# Antibody variants against a PadR family transcriptional regulator

How does an antibody grip a surface crowded with carboxylates? This site on a PadR family transcriptional regulator mixes glutamates and aspartates with a few nonpolar side chains. Charged groups are well solvated in water, so a binder that covers them has to compensate for the water it displaces.

Target sequence: MENNAQLLKGVLEYCVLRLIEKEPTYGYEIVMQLKQVGFAEISESTLYPLLLRLEQQEKVTVERRPSPKGPSRKYYVITERGTDSLLDFQQEWNRLCGLVEKIFREDRR

Starting antibody Fv: VH: EVQLVESGGGLVQPGGSLRLSCAASGFTSDDRRMNWVRQAPGKGLEWVSWINGNGKHKYYADSVKGRFTISRDNAKNSLSLQMNSLRDEDTAVYYCARNGADPAFPSMAVWGQGTTVTVSS VL: DIQMTQSPSSVSASVGDRVTITCRASQGIISRLAWYQQKPGKAPKFLIYAASKLQSGVPSRFSGSGSGTDFTLTISSLQPEDFATYYCLQTYSNPYTFGGGTKVEIK

Predicted starting complex, target first:
């Protein structure tokens, strides 16, 4: 259902940024990697506003590369600002997961 | 008119400690990485460490990990390098350097004039 | 770690000569390469970033080129103030690494 949309939106941005950190990549490949991990309903139309926001925030930059079999592709490359943001997220995610785990350990009645 | 000035260098015996400081003026340094770079006598440049703008993230060259600690105080526009367990090979001129504005193409755009550390028995 | 191999280690040249210095990375660094000039007893001076972008205030006789692994700094007409040691720096991955330097000497 749609009740996870806002939770996912805040997390997905950093999942995308992490995939770009591993190596420069382009939109179609990001979609395929997200689907393989389990984001089954992700599409390029869902992804592109997120990529645009990352670029506007200077967390990624764009490099066009020639393709042997088609038009050039828009590759995303992480910046120092993107790397710092990803490290900050990882620390906050670990802390949040710990807090939520404590609450969920209580007995249900 | 950006300036960086290092201080705290001197003569120290092996195993000793020194604390280097870098005073920044003419700009704020809240959002840019700051670096320490050293140059042994007659040798080339060696990057030592960086710290990011808010001080949360740091990286060290393998040769100094566990012995050196980089820190910054943005309220005072200062950068520090605590050097412990010093060795003869740590003898060098130490420079502080501030990264340029473009996070996509990092570079050390502004440099201090250096402070000399001599580790000798 | 990415090794940066700089060549030549030194070059003797006269005022007016064209001088070319190369820097090779042990793996691709896209264009995250900078060039620095250092005179004896002085701090390094920032010349070029992003492989080819000239820093403000640097004379136009300096130029940089290359991407990936092979990079070149060119001084089109050497001037007396250009006798110095030149270093490349990669900032693609940690740790940041400098080339070994190229000393440009008067012939």
């Amino acid at each position: 259902m749609e009740n996870n949309a806002q939770l996912l939106k805040g997390v997905l941005e950093y999942c995308v940024l992490r995939l770009i950190e591993k190596e420069p990549t382009y939109g179609y490949e990001i979609v395929m990697q997200l689907k393989q991990v389990g984001f089954a309903e992700i599409s390029e139309s869902t992804l592109y506003p997120l990529l645009l926001r990352l670029e506007q925030q200077e967390k990624v930059t764009v490099e066009r590369r020639p393709s042997p079999k088609g038009p050039s592709r828009k590759y995303y490359v992480i910046t120092e600002r993107g790397t710092d943001s990803l490290l900050d997220f990882q620390q906050e995610w670990n802390r949040l997961c710990g807090l939520v785990e404590k609450i969920f350990r209580e007995d249900r009645r | 008119e950006v300036q960086l000035v290092e201080s705290g260098g001197g003569l120290v015996q092996p195993g000793g400690s020194l604390r280097l400081s870098c005073a920044a003026s003419g700009f704020t340094s809240d959002d840019r990485r700051m670096n320490w770079v050293r140059q042994a006598p007659g040798k080339g440049l060696e990057w030592v460490s960086w710290i990011n703008g808010n001080g949360k993230h740091k990286y060290y060259a393998d040769s100094v990990k566990g012995r050196f600690t980089i820190s910054r105080d943005n309220a005072k526009n200062s950068l520090s390098l605590q050097m412990n367990s010093l060795r003869d090979e740590d003898t060098a001129v130490y420079y502080c350097a501030r990264n340029g504005a473009d996070p996509a193409f990092p570079s050390m755009a502004v440099w201090g004039q250096g402070t000399t550390v001599t580790v000798s028995s | 770690d990415i090794q940066m191999t700089q060549s030549p280690s030194s070059v003797s040249a006269s005022v007016g000569d064209r001088v070319t210095i190369t820097c090779r990375a042990s793996q691709g660094i896209i264009s995250r390469l900078a060039w620095y000039q250092q005179k004896p007893g002085k701090a390094p001076k920032f010349l070029i970033y992003a492989a080819s972008k000239l820093q403000s205030g640097v004379p136009s006789r300096f130029s940089g080129s290359g991407s990936g692994t092979d990079f070149t700094l060119t001084i089109s007409s050497l001037q007396p103030e250009d006798f110095a040691t030149y270093y490349c720096l990669q900032t693609y991955s940690n740790p940041y690494t400098f080339g070994g330097g190229t000393k440009v000497e008067i012939k």

All structures and changes in binding described here come from computation, not measurement. The prefixes H: and L: mark the antibody's heavy and light chains, each numbered sequentially, and residues without a prefix belong to the target. Each design is made from and compared with the current lead, which at first is the starting antibody.

## H:R33I and H:N99S

Q: What happens when H:R33I in CDR-H1 is combined with H:N99S in CDR-H3?

A: The pair is predicted to impair binding severely and is not kept. In the lead, H:R33 forms salt bridges with E80 and D84, and H:N99 hydrogen-bonds to E80. The variant has no reliable pose. Isoleucine lacks the charge and serine has less reach, so either could be responsible.

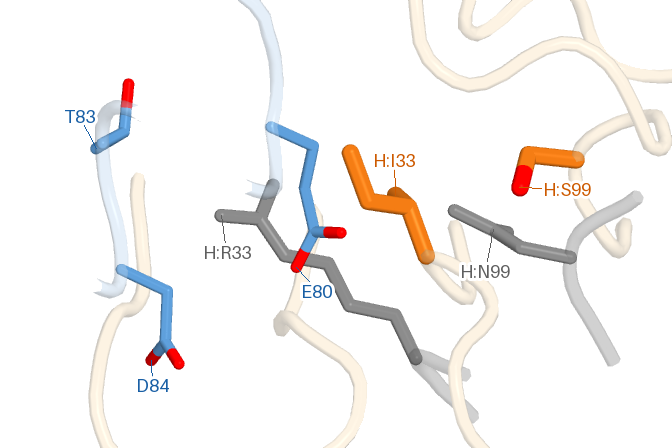
H:R33I and H:N99S near target E80, T83 and D84, with old side chains gray, new ones orange and target residues blue. Only one of the repeated predictions is pictured each time, with dashes for its possible hydrogen bonds; a bond that most other predictions lack is treated as absent in the text.

## L:I30D

Q: How does L:I30D, an aspartate for an isoleucine in CDR-L1, fare?

A: It is predicted to be damaging, and the lead stands. L:I30 rests against V77 on a target strand, whereas the variant cannot be placed with confidence. A carboxylate is probably a poor partner for valine, especially on an acidic surface.

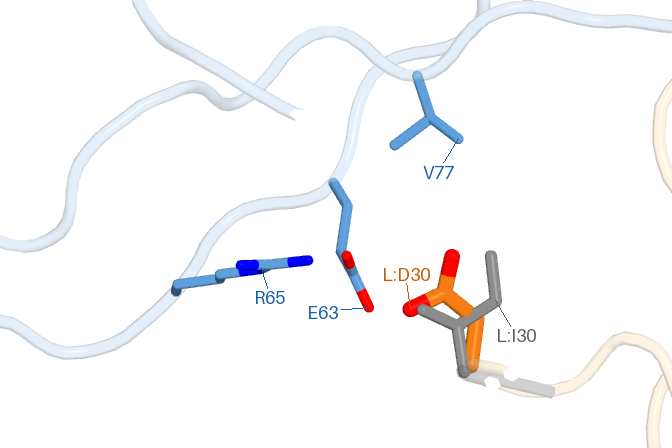
L:I30D laid onto the earlier design's pose, with target E63, R65 and V77.

## H:P103G

Q: What does H:P103G do in CDR-H3?

A: It is predicted to improve binding, and this design becomes the current lead. Glycine keeps proline's backbone-to-backbone hydrogen bond with E80. Elsewhere, L:I30 gains contact with P24, while L:Y96 loses its hydrogen bond to E80. Removing the ring may let the loop settle more comfortably against the target helix.

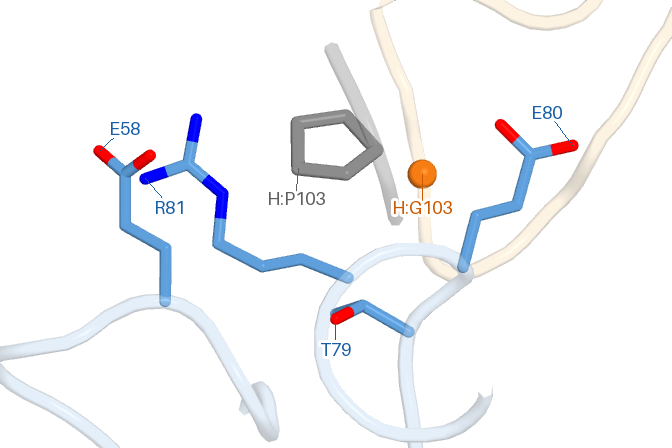
H:P103G with target E58, T79, E80 and R81.

## H:R33G

Q: What follows from H:R33G, a glycine in CDR-H1?

A: The mutation is predicted to destabilize the complex greatly and is dropped. Arginine lies against E80 and pairs with both E80 and D84. Glycine has no side chain to do either, and no dependable pose emerges. This suggests that positive charge between these helical carboxylates is an anchor.

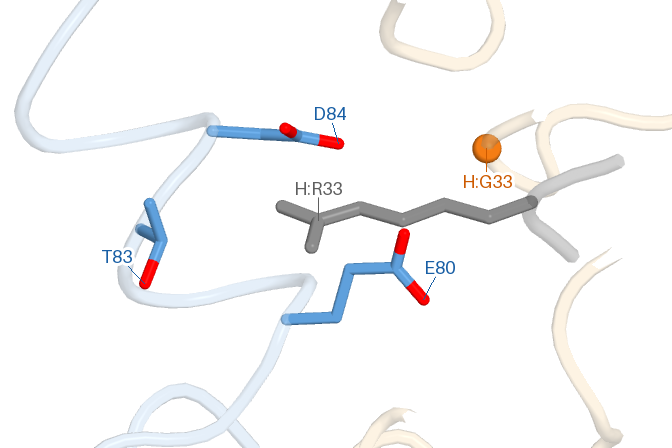
H:R33G with target E80, T83 and D84.

## H:H57A

Q: How does binding respond to H:H57A in CDR-H2?

A: It is predicted to be heavily impaired, so histidine stays. H:H57 lies across D84, L87 and D88 and hydrogen-bonds to D88. With alanine, the binding mode is uncertain. A methyl group presumably cannot cover this stretch of helix, and it offers no hydrogen bond.

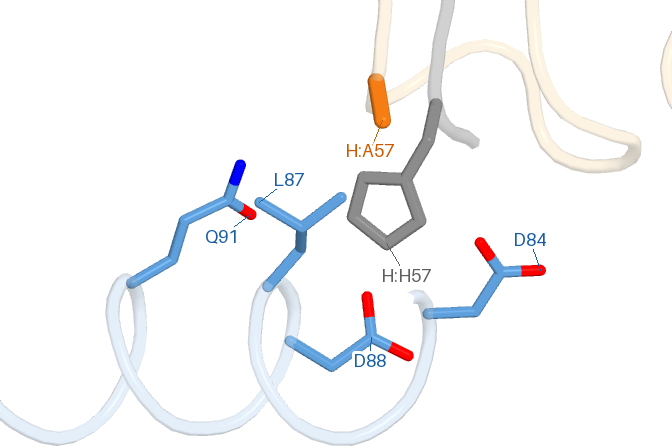
H:H57A with target D84, L87, D88 and Q91.

## L:Y92R

Q: What is the effect of L:Y92R in CDR-L3?

A: It is predicted to be advantageous and is carried forward. Tyrosine only grazes K22, whereas arginine hydrogen-bonds to that residue's backbone. H:A104 also gains packing against V77. Arginine's long hydrogen-bond donor suits a backbone carbonyl, and the neighboring E21 and E23 may welcome its charge.

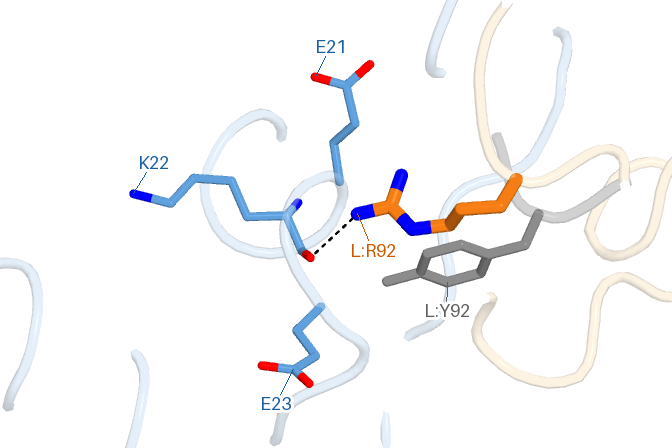
L:Y92R with target E21, K22 and E23.

## L:I30E

Q: What does glutamate do in CDR-L1, as L:I30E?

A: It is predicted to impair binding, and the lead keeps isoleucine. Both side chains sit against P24, so the contacts alone do not explain the difference. Since aspartate also fares poorly here, the position may prefer a nonpolar residue or disfavor negative charge.

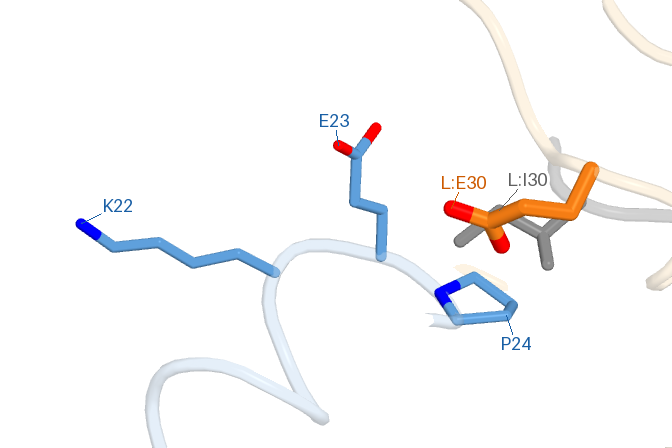
L:I30E with target K22, E23 and P24.

## H:R33K and H:G103S

Q: How does a design with H:R33K in CDR-H1 and H:G103S in CDR-H3 compare?

A: The combination is predicted to destabilize the complex and is set aside. Lysine keeps the salt bridge to E80 but not the one to D84. Serine preserves the backbone hydrogen bond and adds packing against E80, while H:A104 loses contact with V77. Lysine's compact charged group may span the carboxylates less well than arginine's broad one, but neither mutation is tested alone.

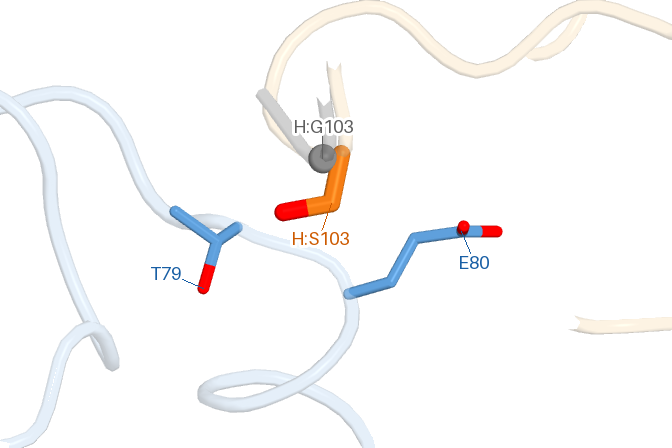
H:G103S with target T79 and E80.

## L:R32Y

Q: What comes of L:R32Y in CDR-L1?

A: It is predicted to be tolerated, with about the same binding, and the lead is unchanged. Arginine hydrogen-bonds to the backbone of I78, while tyrosine merely brushes V77 and I78. H:R33 exchanges its E80 salt bridge for a backbone hydrogen bond, H:N99 gains packing against E80, and H:F105 meets V77. These gains and losses may offset one another.

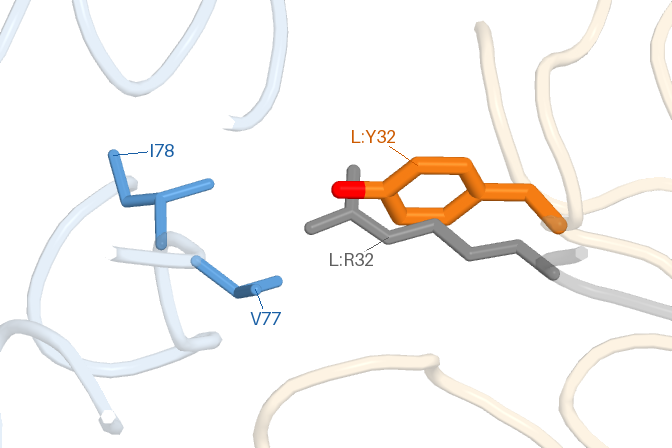
L:R32Y with target V77 and I78.

## H:A104Y

Q: How does H:A104Y, an aromatic ring in CDR-H3, affect the complex?

A: It is predicted to be highly damaging and is not adopted. Alanine's methyl group sits against V77, and the tyrosine variant has no convincing placement. The space beside the target strand is probably too tight for the ring.

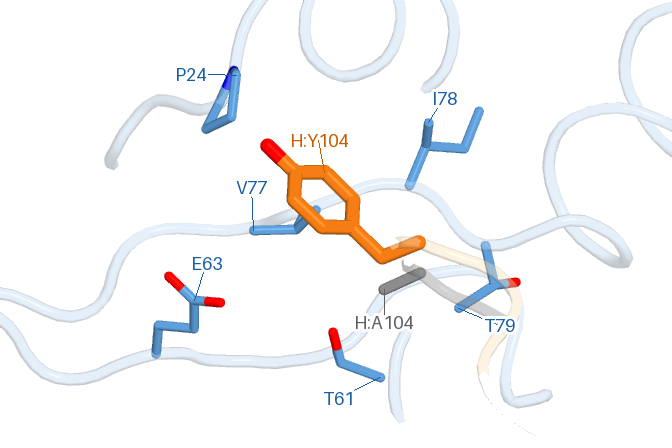
H:A104Y laid onto the earlier design's pose, with target residues including T61, V77, I78 and T79.

## H:D31E

Q: What results from lengthening a CDR-H1 side chain through H:D31E?

A: The predicted effect is roughly neutral, so the lead retains aspartate. Either acid forms a salt bridge with R81, which apparently accommodates both lengths. L:R92 gains a salt bridge to E23, without a clear benefit overall.

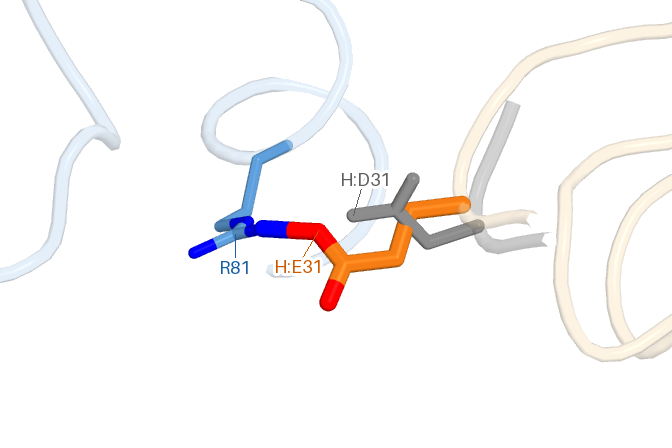
H:D31E with target R81.

## H:P106N

Q: What happens when H:P106N replaces a CDR-H3 proline?

A: The complex is predicted to be strongly destabilized, and proline stays. H:P106 presses against E80, but asparagine makes no consistent target contact and the pose shifts. H:F105 gains packing against T79 and E80, and L:R32 pairs with E21. However, H:R33 loses its packing against E80, H:N52 its hydrogen bond to D84, and H:H57 its packing against D84. Proline's rigidity may keep the heavy chain aligned with the helix.

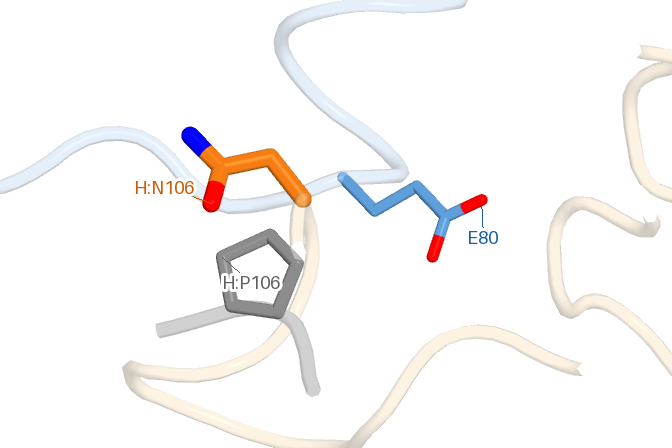
H:P106N with target E80.

## H:A104F

Q: How does phenylalanine fare in CDR-H3, as H:A104F?

A: It is predicted to impair binding sharply and is discarded. Where alanine fits against V77, phenylalanine yields no trustworthy pose. The similar result with tyrosine points to ring bulk, rather than the hydroxyl, as the likely problem.

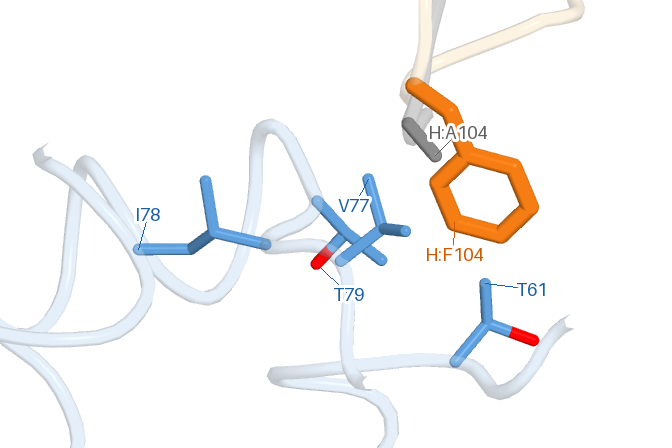
H:A104F with target T61, V77, I78 and T79.

## H:G103V and L:R92E

Q: What do H:G103V in CDR-H3 and L:R92E in CDR-L3 do together?

A: They are predicted to be very damaging, and neither is kept. In the lead, H:G103 bonds to the backbone of E80 and L:R92 to that of K22. The variant's pose is unresolved. Valine may crowd the loop, and glutamate's side chain cannot donate arginine's hydrogen bond, but this design does not separate the effects.

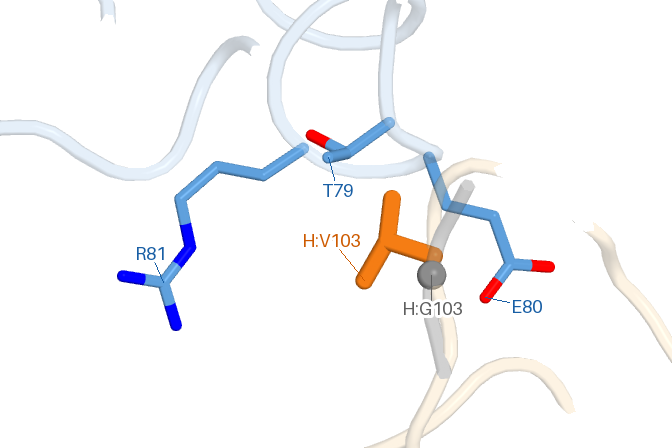
H:G103V laid onto the earlier design's pose, with target T79, E80 and R81.

## H:S29F and H:F105Y

Q: What is the outcome of pairing H:S29F in CDR-H1 with H:F105Y in CDR-H3?

A: The pair is predicted to stabilize the complex, and both enter the current lead. H:F105 hardly reaches E63, whereas tyrosine packs against it and hydrogen-bonds to it. Neither H:S29 nor H:F29 has a lasting target contact, and the salt bridge from H:D31 to R81 is lost. A hydroxyl meeting a carboxylate is a plausible source of the gain, though neither mutation can be credited alone.

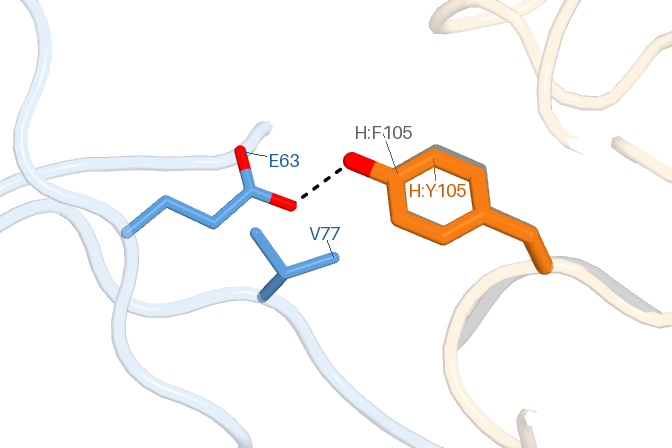
H:F105Y with target E63 and V77.

## H:N99T

Q: How does the polar exchange H:N99T in CDR-H3 turn out?

A: It is predicted to impair binding greatly, so asparagine remains. Threonine touches E80 but lacks asparagine's hydrogen bond to it. Covering a carboxylate without supplying that bond is likely to be costly.

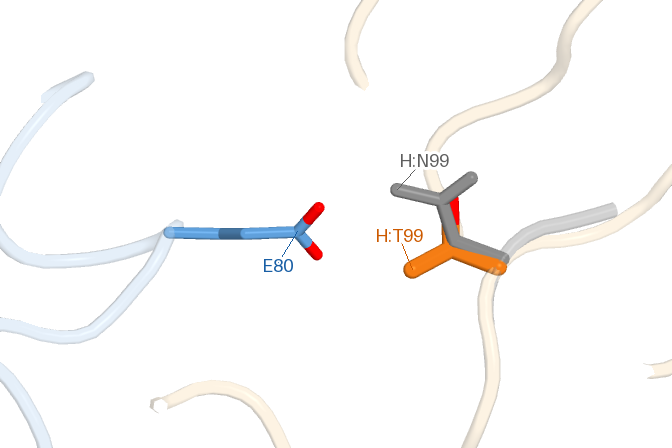
H:N99T with target E80.

## H:G103V

Q: What does H:G103V do by itself in CDR-H3?

A: It is predicted to be severely damaging, and glycine is retained. Glycine bonds to the E80 backbone, while valine leaves the antibody without a credible pose. Proline and serine both preserve that bond, so valine's branching may conflict with the loop's shape or close approach. This mutation could account for the earlier result with L:R92E, whose own effect remains unknown.

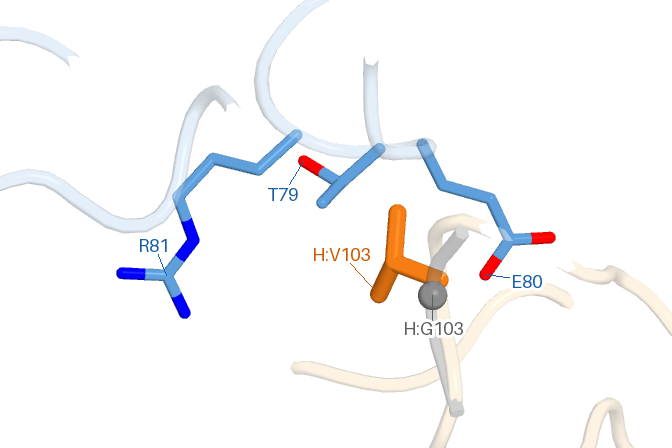
H:G103V laid onto the earlier design's pose, beside target T79, E80 and R81.

## The resulting design

The best design overall has this sequence: VH: EVQLVESGGGLVQPGGSLRLSCAASGFTFDDRRMNWVRQAPGKGLEWVSWINGNGKHKYYADSVKGRFTISRDNAKNSLSLQMNSLRDEDTAVYYCARNGADGAYPSMAVWGQGTTVTVSS VL: DIQMTQSPSSVSASVGDRVTITCRASQGIISRLAWYQQKPGKAPKFLIYAASKLQSGVPSRFSGSGSGTDFTLTISSLQPEDFATYYCLQTRSNPYTFGGGTKVEIK

It carries H:S29F, H:P103G, H:F105Y and L:Y92R and is predicted to bind far better than the starting antibody. Confidence in its modelled interface is moderate.

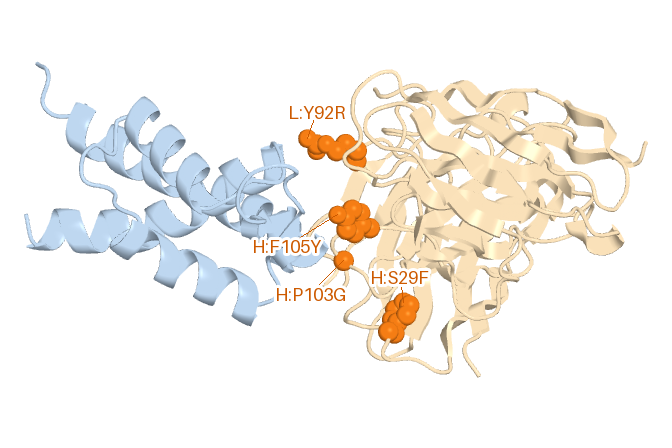
The whole final complex, with the target pale blue, the binder pale orange and side chains that differ from the start as orange spheres.

## What this target wants from a binder

The predictions favor positive charge and hydrogen-bond donors along the acidic helix. Arginine at H:33 spans E80 and D84, asparagine at H:99 bonds to E80, and histidine at H:57 covers D84, L87 and D88. H:N52 and H:K56 add modelled contacts with D84 and D88 respectively, though neither is varied.

In CDR-H3, they favor glycine at H:103 against the E80 backbone, a small alanine at H:104 beside V77, and proline at H:106. Tyrosine at H:105 offers E63 a donor, although it is assessed only alongside H:S29F. In the light chain, they favor nonpolar isoleucine at L:30 beside P24 and arginine at L:92 for the K22 backbone. There is some latitude for glutamate at H:31 or tyrosine at L:32.

The predictions argue against acids at L:30, valine at H:103, aromatic rings at H:104 and asparagine at H:106. They also disfavor stripping the side chains at H:33 or H:57, or trading the hydrogen bond at H:99 for packing alone.